Target, a DUF6916 domain-containing protein from Pseudomonadota: MSLTLTQARAALDSGFVLDLTPPLTLWLREVNPVTGPGEAFSMIFHAPAEPALSQQTYRLRHETLGEQWLFLVPLSEGGEGAVYEALFNN

Starting antibody Fv, numbered sequentially along each chain: VH: EVQLVESGGGLVQPGGSLRLSCAASGFSLRNYLMDWVRQAPGKGLEWVADVRVFYGATIYNQRFKGRFTLSVDRSKNTLYLQMNSLRAEDTAVYYCARAMFNHALFAYWGQGTLVTVSS VL: DIQMTQSPSSLSASVGDRVTITCKASQDINEFLAWYQQKPGKAPKLLIYSADILQTGVPSRFSGSGSGTDFTLTISSLQPEDFATYYCQQALKDPLTFGQGTKVEIK

Here is the predicted structure of the unmutated complex.
Amino acid sequence: MSLTLTQARAALDSGFVLDLTPPLTLWLREVNPVTGPGEAFSMIFHAPAEPALSQQTYRLRHETLGEQWLFLVPLSEGGEGAVYEALFNN
Amino acid sequence: EVQLVESGGGLVQPGGSLRLSCAASGFSLRNYLMDWVRQAPGKGLEWVADVRVFYGATIYNQRFKGRFTLSVDRSKNTLYLQMNSLRAEDTAVYYCARAMFNHALFAYWGQGTLVTVSS
Amino acid sequence: DIQMTQSPSSLSASVGDRVTITCKASQDINEFLAWYQQKPGKAPKLLIYSADILQTGVPSRFSGSGSGTDFTLTISSLQPEDFATYYCQQALKDPLTFGQGTKVEIK
């Protein structure tokens, strides 16, 4: 369950859907290289403030990338929406 | 090489406070999710808290009811765990650990520091 | 919270034996499970992640299997350095939780 940096960048500004009722879409807004061994990067997702997701691994569906299991770390506080990060080392 | 070195453990009376340190070398804390995990003598492992260092986003195990506070000094590449209102059941070895990318699990651990809460 | 239950709590075995330790999760954790080895006075050492992926530098006599709720750690031929306590950990969601441990002792 791994993405390349190229695949992540190609998915900028696209939706990743979590199967809640109703479905929740997380919008990929940033892909940032991260210093470290290998090809490491950070994916930053924006979503509505509610429902708030806890820190855990979620199964997300993407139109072209298919199923992605992402460990999401909540980052947002005090804003109009929620922000989450997934760190990758591919 | 990646190293994590905990310090600041010792003997403290119930109700007291203690600040643990975790000095990191061989990598920058800011790029990682960093965790505290503890182990009472002769017992299993218990997750305490983590922080996504770059963003300061902190999550705590609810069992500690706001008694523990995690902070970071980025200039010293050092993670802290402030423990207040300590109880006998907080007696444990406290480990600092670095989470793997895209996983909530730990390939790198410090040696641990012992906290003893006793009258 | 997700409870992790290991079995057995302890076992005695001889060098060369095949050893099997099980871990059961109270709810489906897919494949998000890790195994650790811990020797007295030392920090845990990661052996296996994602249920069946061997961590770099871990001997091939260690293997993991399972998904969902039932997981197994196997040591195909026990060596003197394998006498330790073994823990499973669910890596799906907070709070991260560990099994109670399985102590492997020399017979």

Every structure and binding change described here is a computational prediction, not an observation.

## Round 1

Q: Is the antibody predicted to bind better with VH L33D and VH Y55F?

A: No, far worse, so the starting design remains the incumbent, the best so far. VH Leu33 in CDR-H1 packs against target Phe71, and VH Tyr55 in CDR-H2 against target Leu75. The variant has no reliable pose. Placing a charge against an aromatic ring is a plausible cost, but its effect cannot be separated from losing the tyrosine hydroxyl.

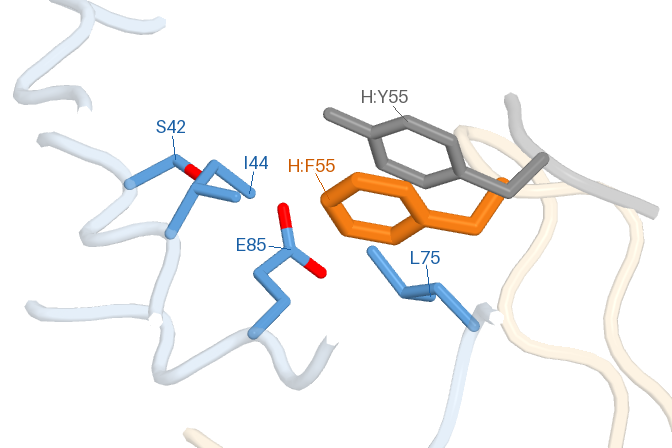
VH Y55F, overlaid on the earlier design's pose near target Leu75 and Glu85, with the old side chain gray, the new one orange and target residues blue. Throughout, dashed lines are the polar contacts of just the one model drawn; a bond that most other predictions lack is treated as absent in the text.

## Round 2

Q: Could VH D50L with VL D94H boost predicted affinity?

A: No, it likely reduces binding sharply. Both aspartates engage target Gln55: VH Asp50 in CDR-H2 hydrogen-bonds to it, while VL Asp94 in CDR-L3 adds packing and a backbone-to-backbone bond. The variant cannot be placed confidently. Leucine's side chain cannot hydrogen-bond, which may matter, though either edit could be responsible.

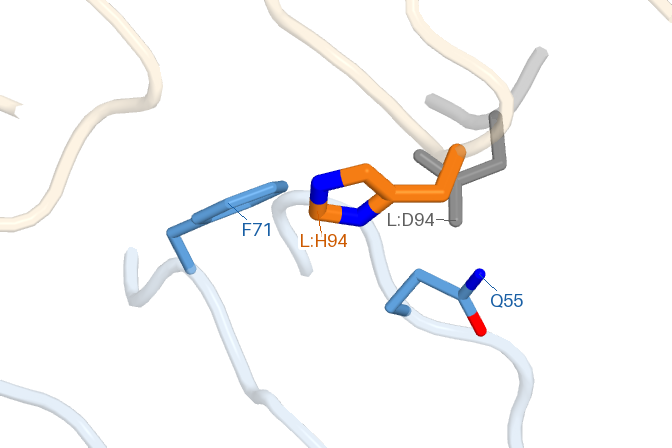
VL D94H with target Gln55 and Phe71.

## Round 3

Q: Does VH L33F with VH F101L hurt or help modelled binding?

A: It hurts badly. VH Phe33 extends the leucine's contact with target Phe71 to Val73 and Leu87. In CDR-H3, however, VH Phe101 touches target Val34, Ala40, Leu87, Phe88 and Asn89, whereas leucine reaches only Leu87 and Asn89. Neighboring VH Asn102 also loses its backbone bond to target Leu87 and its packing on Phe88. The added hydrophobic contacts apparently cannot offset this disturbance.

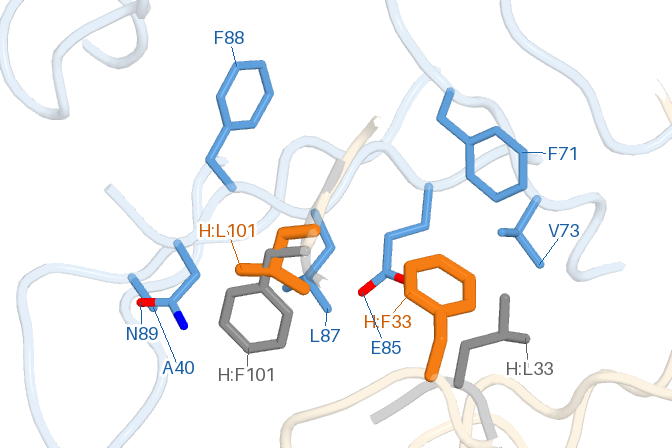
VH F101L and L33F with target Phe71, Val73, Leu87 and Asn89.

## Round 4

Q: Would you expect VH F101H to loosen the antibody's hold?

A: Yes, the predicted hold loosens. Histidine gives up the phenylalanine's contacts with target Val34, Ala40, Leu87 and Phe88. It instead packs against target Asn89 and Asn90, hydrogen-bonding to the former's backbone and to the latter. VH Tyr32 and Asn102 gain contacts too, but the new polar interactions seem not to repay the lost hydrophobic packing.

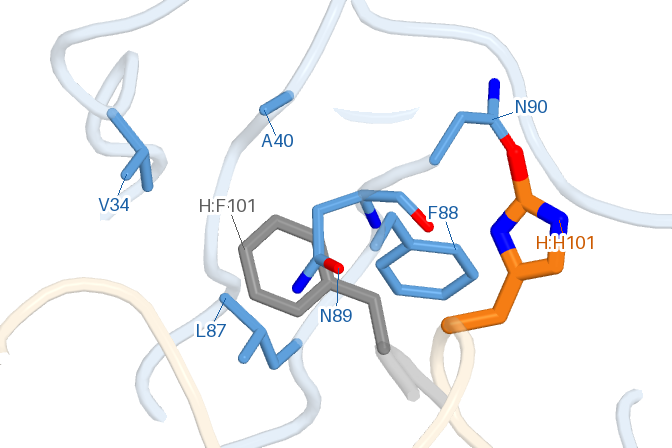
VH F101H with target Val34, Leu87, Asn89 and Asn90.

## Round 5

Q: Suppose VL E31L is introduced. What happens to predicted binding?

A: It decreases. Neither glutamate nor leucine at this CDR-L1 position makes steady contact with the target. Adjacent VL Phe32 stops touching target Met1, but the contacts offer no clear explanation.

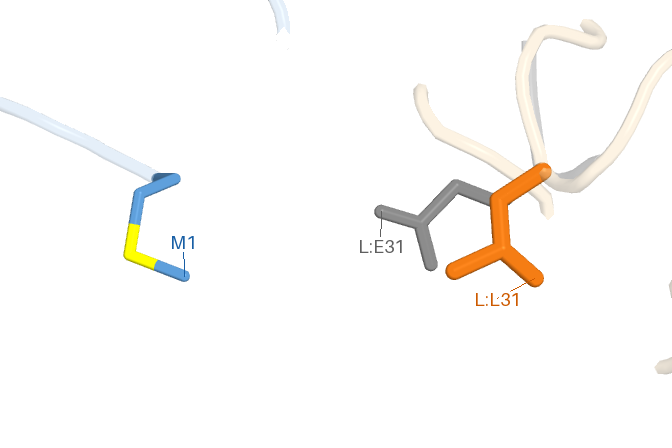
VL E31L with target Met1.

## Round 6

Q: What does VH Y55I do to computed binding?

A: It weakens it greatly. The tyrosine's packing against target Leu75 gives way to a complex with no dependable pose. Isoleucine is hydrophobic but shorter and branched, so greasiness alone appears insufficient here.

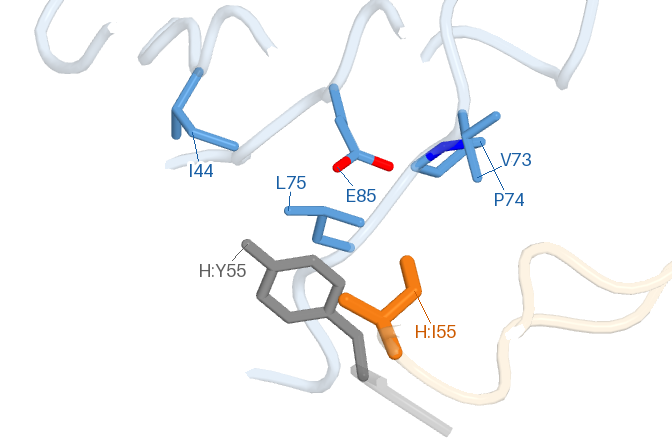
VH Y55I with target Ile44, Val73, Leu75 and Glu85.

## Round 7

Q: Is the antibody predicted to bind better with VH F101G?

A: Yes, better, and this variant becomes the incumbent. Glycine surrenders all the ring's packing but forms a backbone-to-backbone hydrogen bond with target Asn89. VH Asn31 and Tyr32 also engage that asparagine, and VH Arg98 bonds to the backbone of target Asn90, although VL Asp94 loses its backbone bond to target Gln55.

Removing the side chain may let the target's C-terminal end settle against the loop's backbone. Leucine and histidine perhaps provide neither that room nor phenylalanine's broad packing.

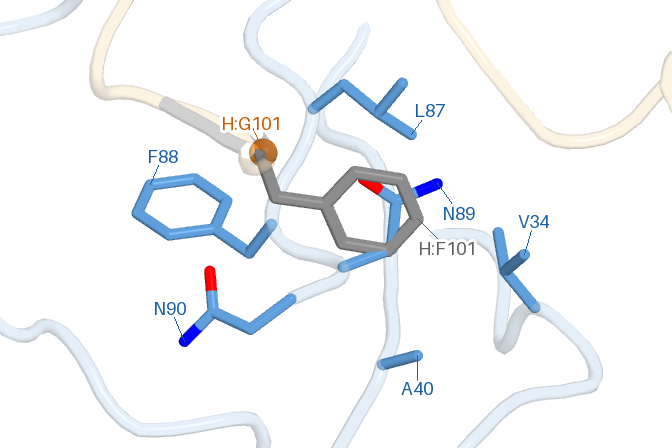
VH F101G with target Val34, Leu87, Phe88, Asn89 and Asn90.

## Round 8

Q: Could VH D50Q boost predicted affinity?

A: No, binding likely stays level, and the incumbent stands. Glutamine keeps the aspartate's hydrogen bond to target Gln55, while VH Asn102 loses packing on target Phe71 and VL Asp94 on target Gln55. Hydrogen bonding seems more important than negative charge at this position.

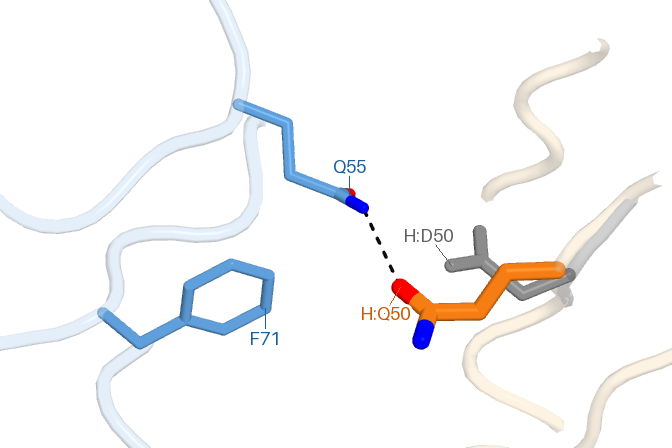
VH D50Q with target Gln55 and Phe71.

## Round 9

Q: Does VH R52F hurt or help modelled binding?

A: It hurts severely. VH Arg52 in CDR-H2 forms a salt bridge with target Glu85 and packs against both that residue and Leu87. With phenylalanine, no trustworthy pose emerges. A ring might suit the leucine, but it cannot pair with the glutamate's charge.

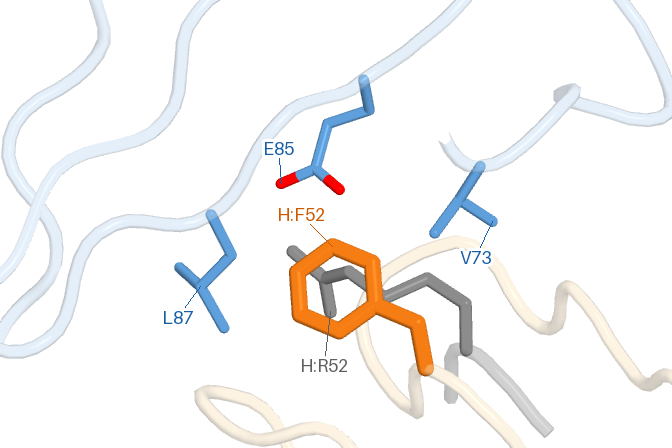
VH R52F with target Val73, Glu85 and Leu87.

## Round 10

Q: Would you expect VH R52K to loosen the antibody's hold?

A: Yes, the predicted hold loosens greatly. Lysine retains the positive charge, yet the pose is again uncertain. Pairing with target Glu85 while lying against Leu87 probably depends on arginine's longer reach and flat guanidinium group, which can donate several hydrogen bonds.

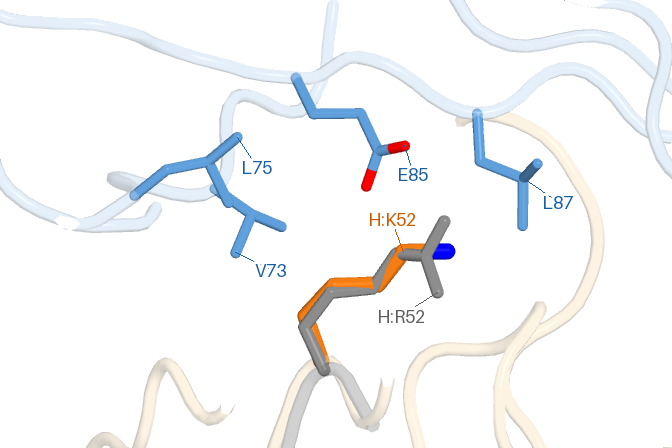
VH R52K with target Val73, Glu85 and Leu87.

## Round 11

Q: Suppose VH N31R and VL E31D are introduced. What happens to predicted binding?

A: It drops steeply. VH Asn31 in CDR-H1 packs against target Val34, bonds to the backbone of Thr35, and uses its own backbone to bond to Asn89. Arginine keeps the first two contacts and adds packing on target Thr35 and Gly36, but loses the Asn89 bond. VL Asp31 merely grazes target Met1.

Elsewhere, VH Arg98 releases target Asn90 and VH Asn102 stops packing on target Phe71. A weaker grip on the target's C-terminus may explain the drop, though neither edit is isolated.

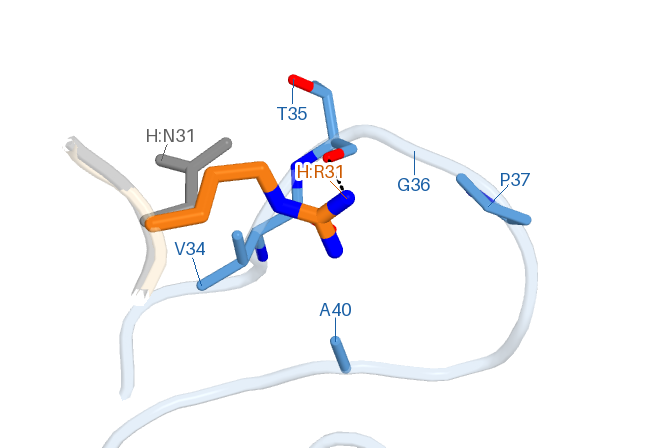
VH N31R with target Val34, Thr35, Gly36 and Pro37.

## Round 12

Q: What does VH Y55T do to computed binding?

A: It weakens it greatly. Threonine offers a hydroxyl but little surface to replace the ring against target Leu75, and the complex has no reliable pose. Together with the isoleucine result, this suggests that tyrosine's size and shape matter.

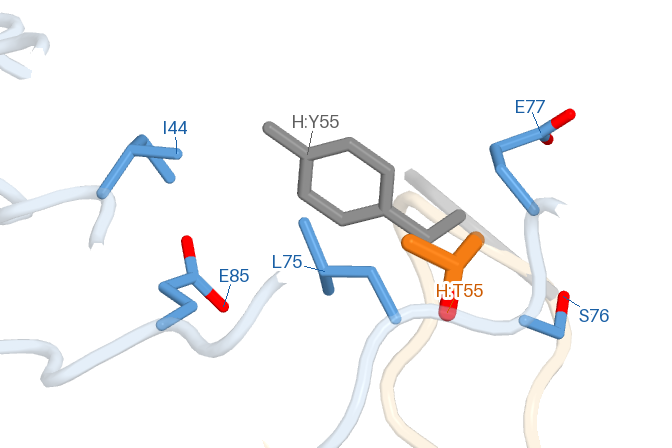
VH Y55T with target Ile44, Leu75 and Glu85.

## Round 13

Q: Is the antibody predicted to bind better with VH A99K and VL N30H?

A: Yes, better, and both edits join VH F101G in the incumbent. In CDR-H3, VH Ala99 only brushes target Asn89, while lysine also makes faint contact with target Gln55 and Phe71. In CDR-L1, VL His30 packs against target Trp69, as the asparagine did. VH Leu33 gains target Val73, and VH Asn102 loses packing on target Phe71.

Lysine may fill spare space, and histidine's ring may suit the tryptophan, but these modest contact changes do not reveal which edit helps.

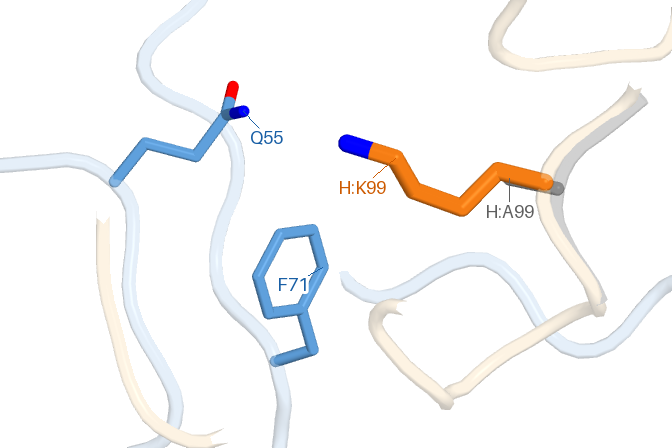
VH A99K with target Gln55 and Phe71.

## Round 14

Q: Could VH N102W with VL A91L boost predicted affinity?

A: No, it likely reduces binding. VH Asn102 hydrogen-bonds to the backbones of target Trp69 and Phe71 and packs against Leu70 and Phe88. Tryptophan keeps the Phe88 contact and the backbone-to-backbone bond with target Leu87, but trades the rest for packing on target Ser2. In CDR-L3, VL Leu91 only skims target Thr57, like the alanine. The large ring may fit poorly, though the leucine could contribute.

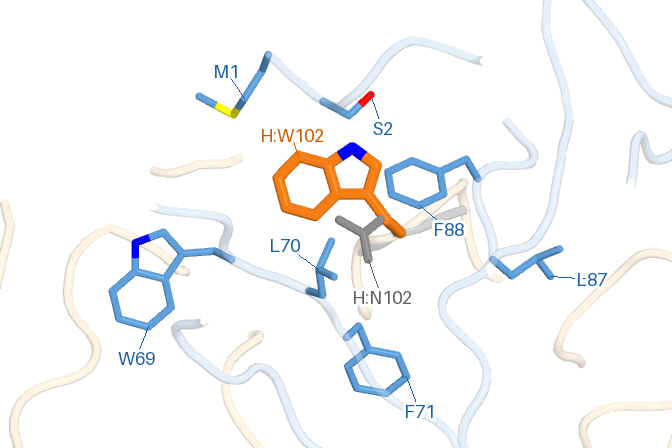
VH N102W with target Ser2, Trp69, Phe71, Leu87 and Phe88.

## Round 15

Q: Does VH N31K with VH N102Y hurt or help modelled binding?

A: It hurts. VH Lys31 largely preserves the asparagine's contacts with target Val34, Thr35 and Asn89. VH Tyr102 behaves like the tryptophan, retaining target Leu87 and Phe88 and reaching Ser2 while losing Trp69, Leu70 and Phe71. This repetition points toward bulk at VH position 102, without excluding a cost from the lysine.

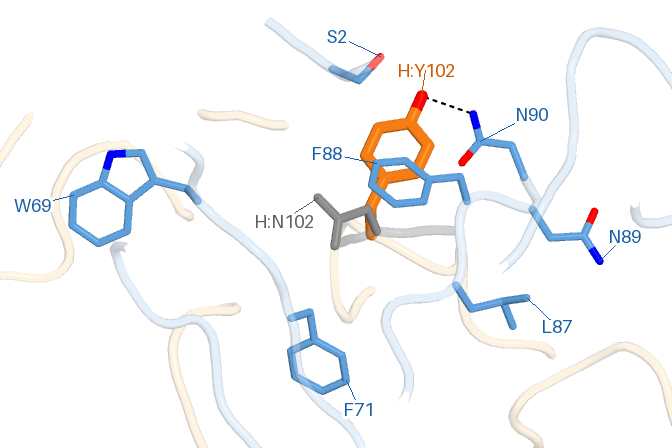
VH N102Y with target Ser2, Trp69, Phe71, Leu87 and Phe88.

## Round 16

Q: Would you expect VH N31L with VH N102S to loosen the antibody's hold?

A: No, the predicted hold is about the same, and the incumbent stays. VH Leu31 retains target Val34 and Asn89 but drops the Thr35 bond. VH Ser102 keeps target Leu87 and Phe88, loses Trp69, Leu70 and Phe71, and gains hydrogen bonds to Asn90. Asparagine's bonds therefore look replaceable when a small polar residue finds another partner, although the two edits could offset each other.

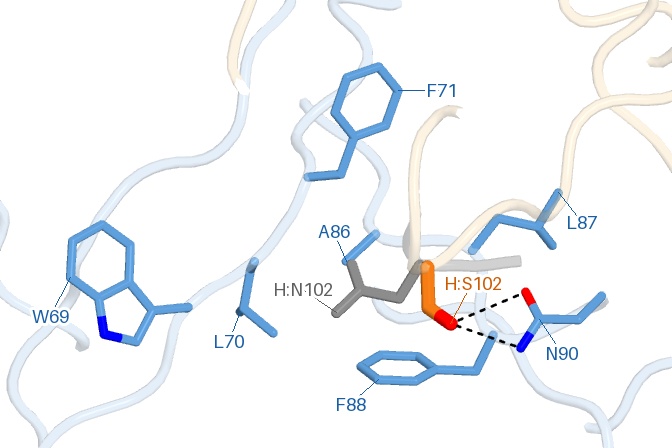
VH N102S with target Trp69, Phe71, Leu87, Phe88 and Asn90.

## Round 17

Q: Suppose VH Y32T and VL A91E are introduced. What happens to predicted binding?

A: It roughly stays put, so neither edit is kept. VH Tyr32 in CDR-H1 packs against and hydrogen-bonds to target Asn89, whereas threonine only grazes Asn89 and Leu87. VL Glu91, like alanine, scarcely reaches target Thr57. VH Met100 loses target Asn90, while VH Asn102 exchanges its bond to target Trp69 for another to Leu87 and packing on Phe71. These gains and losses may balance.

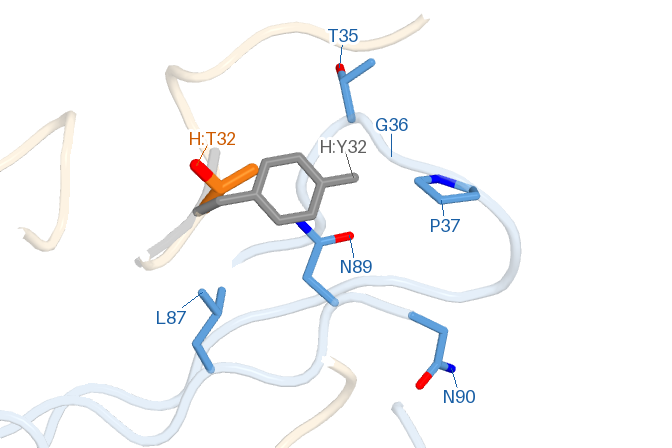
VH Y32T with target Thr35, Leu87, Asn89 and Asn90.

## The final design

The best design overall carries VH A99K, VH F101G and VL N30H. It has a confidently modelled interface and is predicted to bind far better than the starting antibody.

Final sequence: VH: EVQLVESGGGLVQPGGSLRLSCAASGFSLRNYLMDWVRQAPGKGLEWVADVRVFYGATIYNQRFKGRFTLSVDRSKNTLYLQMNSLRAEDTAVYYCARKMGNHALFAYWGQGTLVTVSS VL: DIQMTQSPSSLSASVGDRVTITCKASQDIHEFLAWYQQKPGKAPKLLIYSADILQTGVPSRFSGSGSGTDFTLTISSLQPEDFATYYCQQALKDPLTFGQGTKVEIK

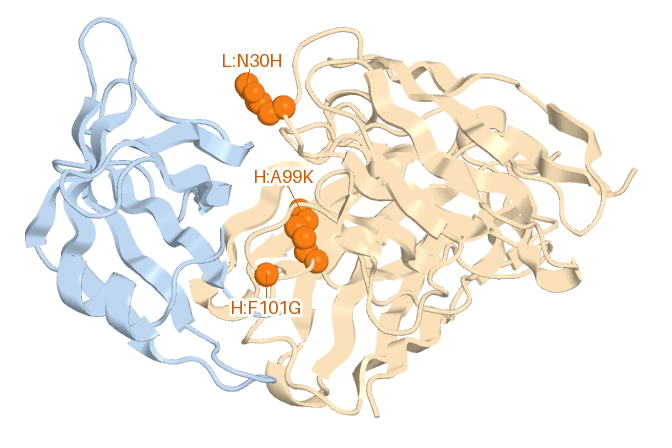
The final complex, with the target pale blue, the antibody pale orange and side chains that differ from the start as orange spheres.

## What this target wants

The predictions favor arginine at VH 52 against target Glu85 and Leu87, and tyrosine at VH 55 against target Leu75. Even lysine at the first position, or a smaller branched residue at the second, carries a large predicted cost.

Along target Leu87 to Asn90, they favor backbone hydrogen bonding, with glycine at VH 101 and a small polar residue at VH 102. Target Gln55 suits a hydrogen-bonding partner at VH 50, either aspartate or glutamine. The favored design also keeps VH Leu33 against target Phe71 and Val73, and VL Phe32 against target Thr57 and Trp69. VH Lys99 and VL His30 are supported only as a pair.

The predictions argue against histidine at VH 101 and leucine at VL 31. On evidence from paired edits alone, they also discourage large rings at VH 102, long positive side chains at VH 31, and replacing VH Leu33 with aspartate or phenylalanine.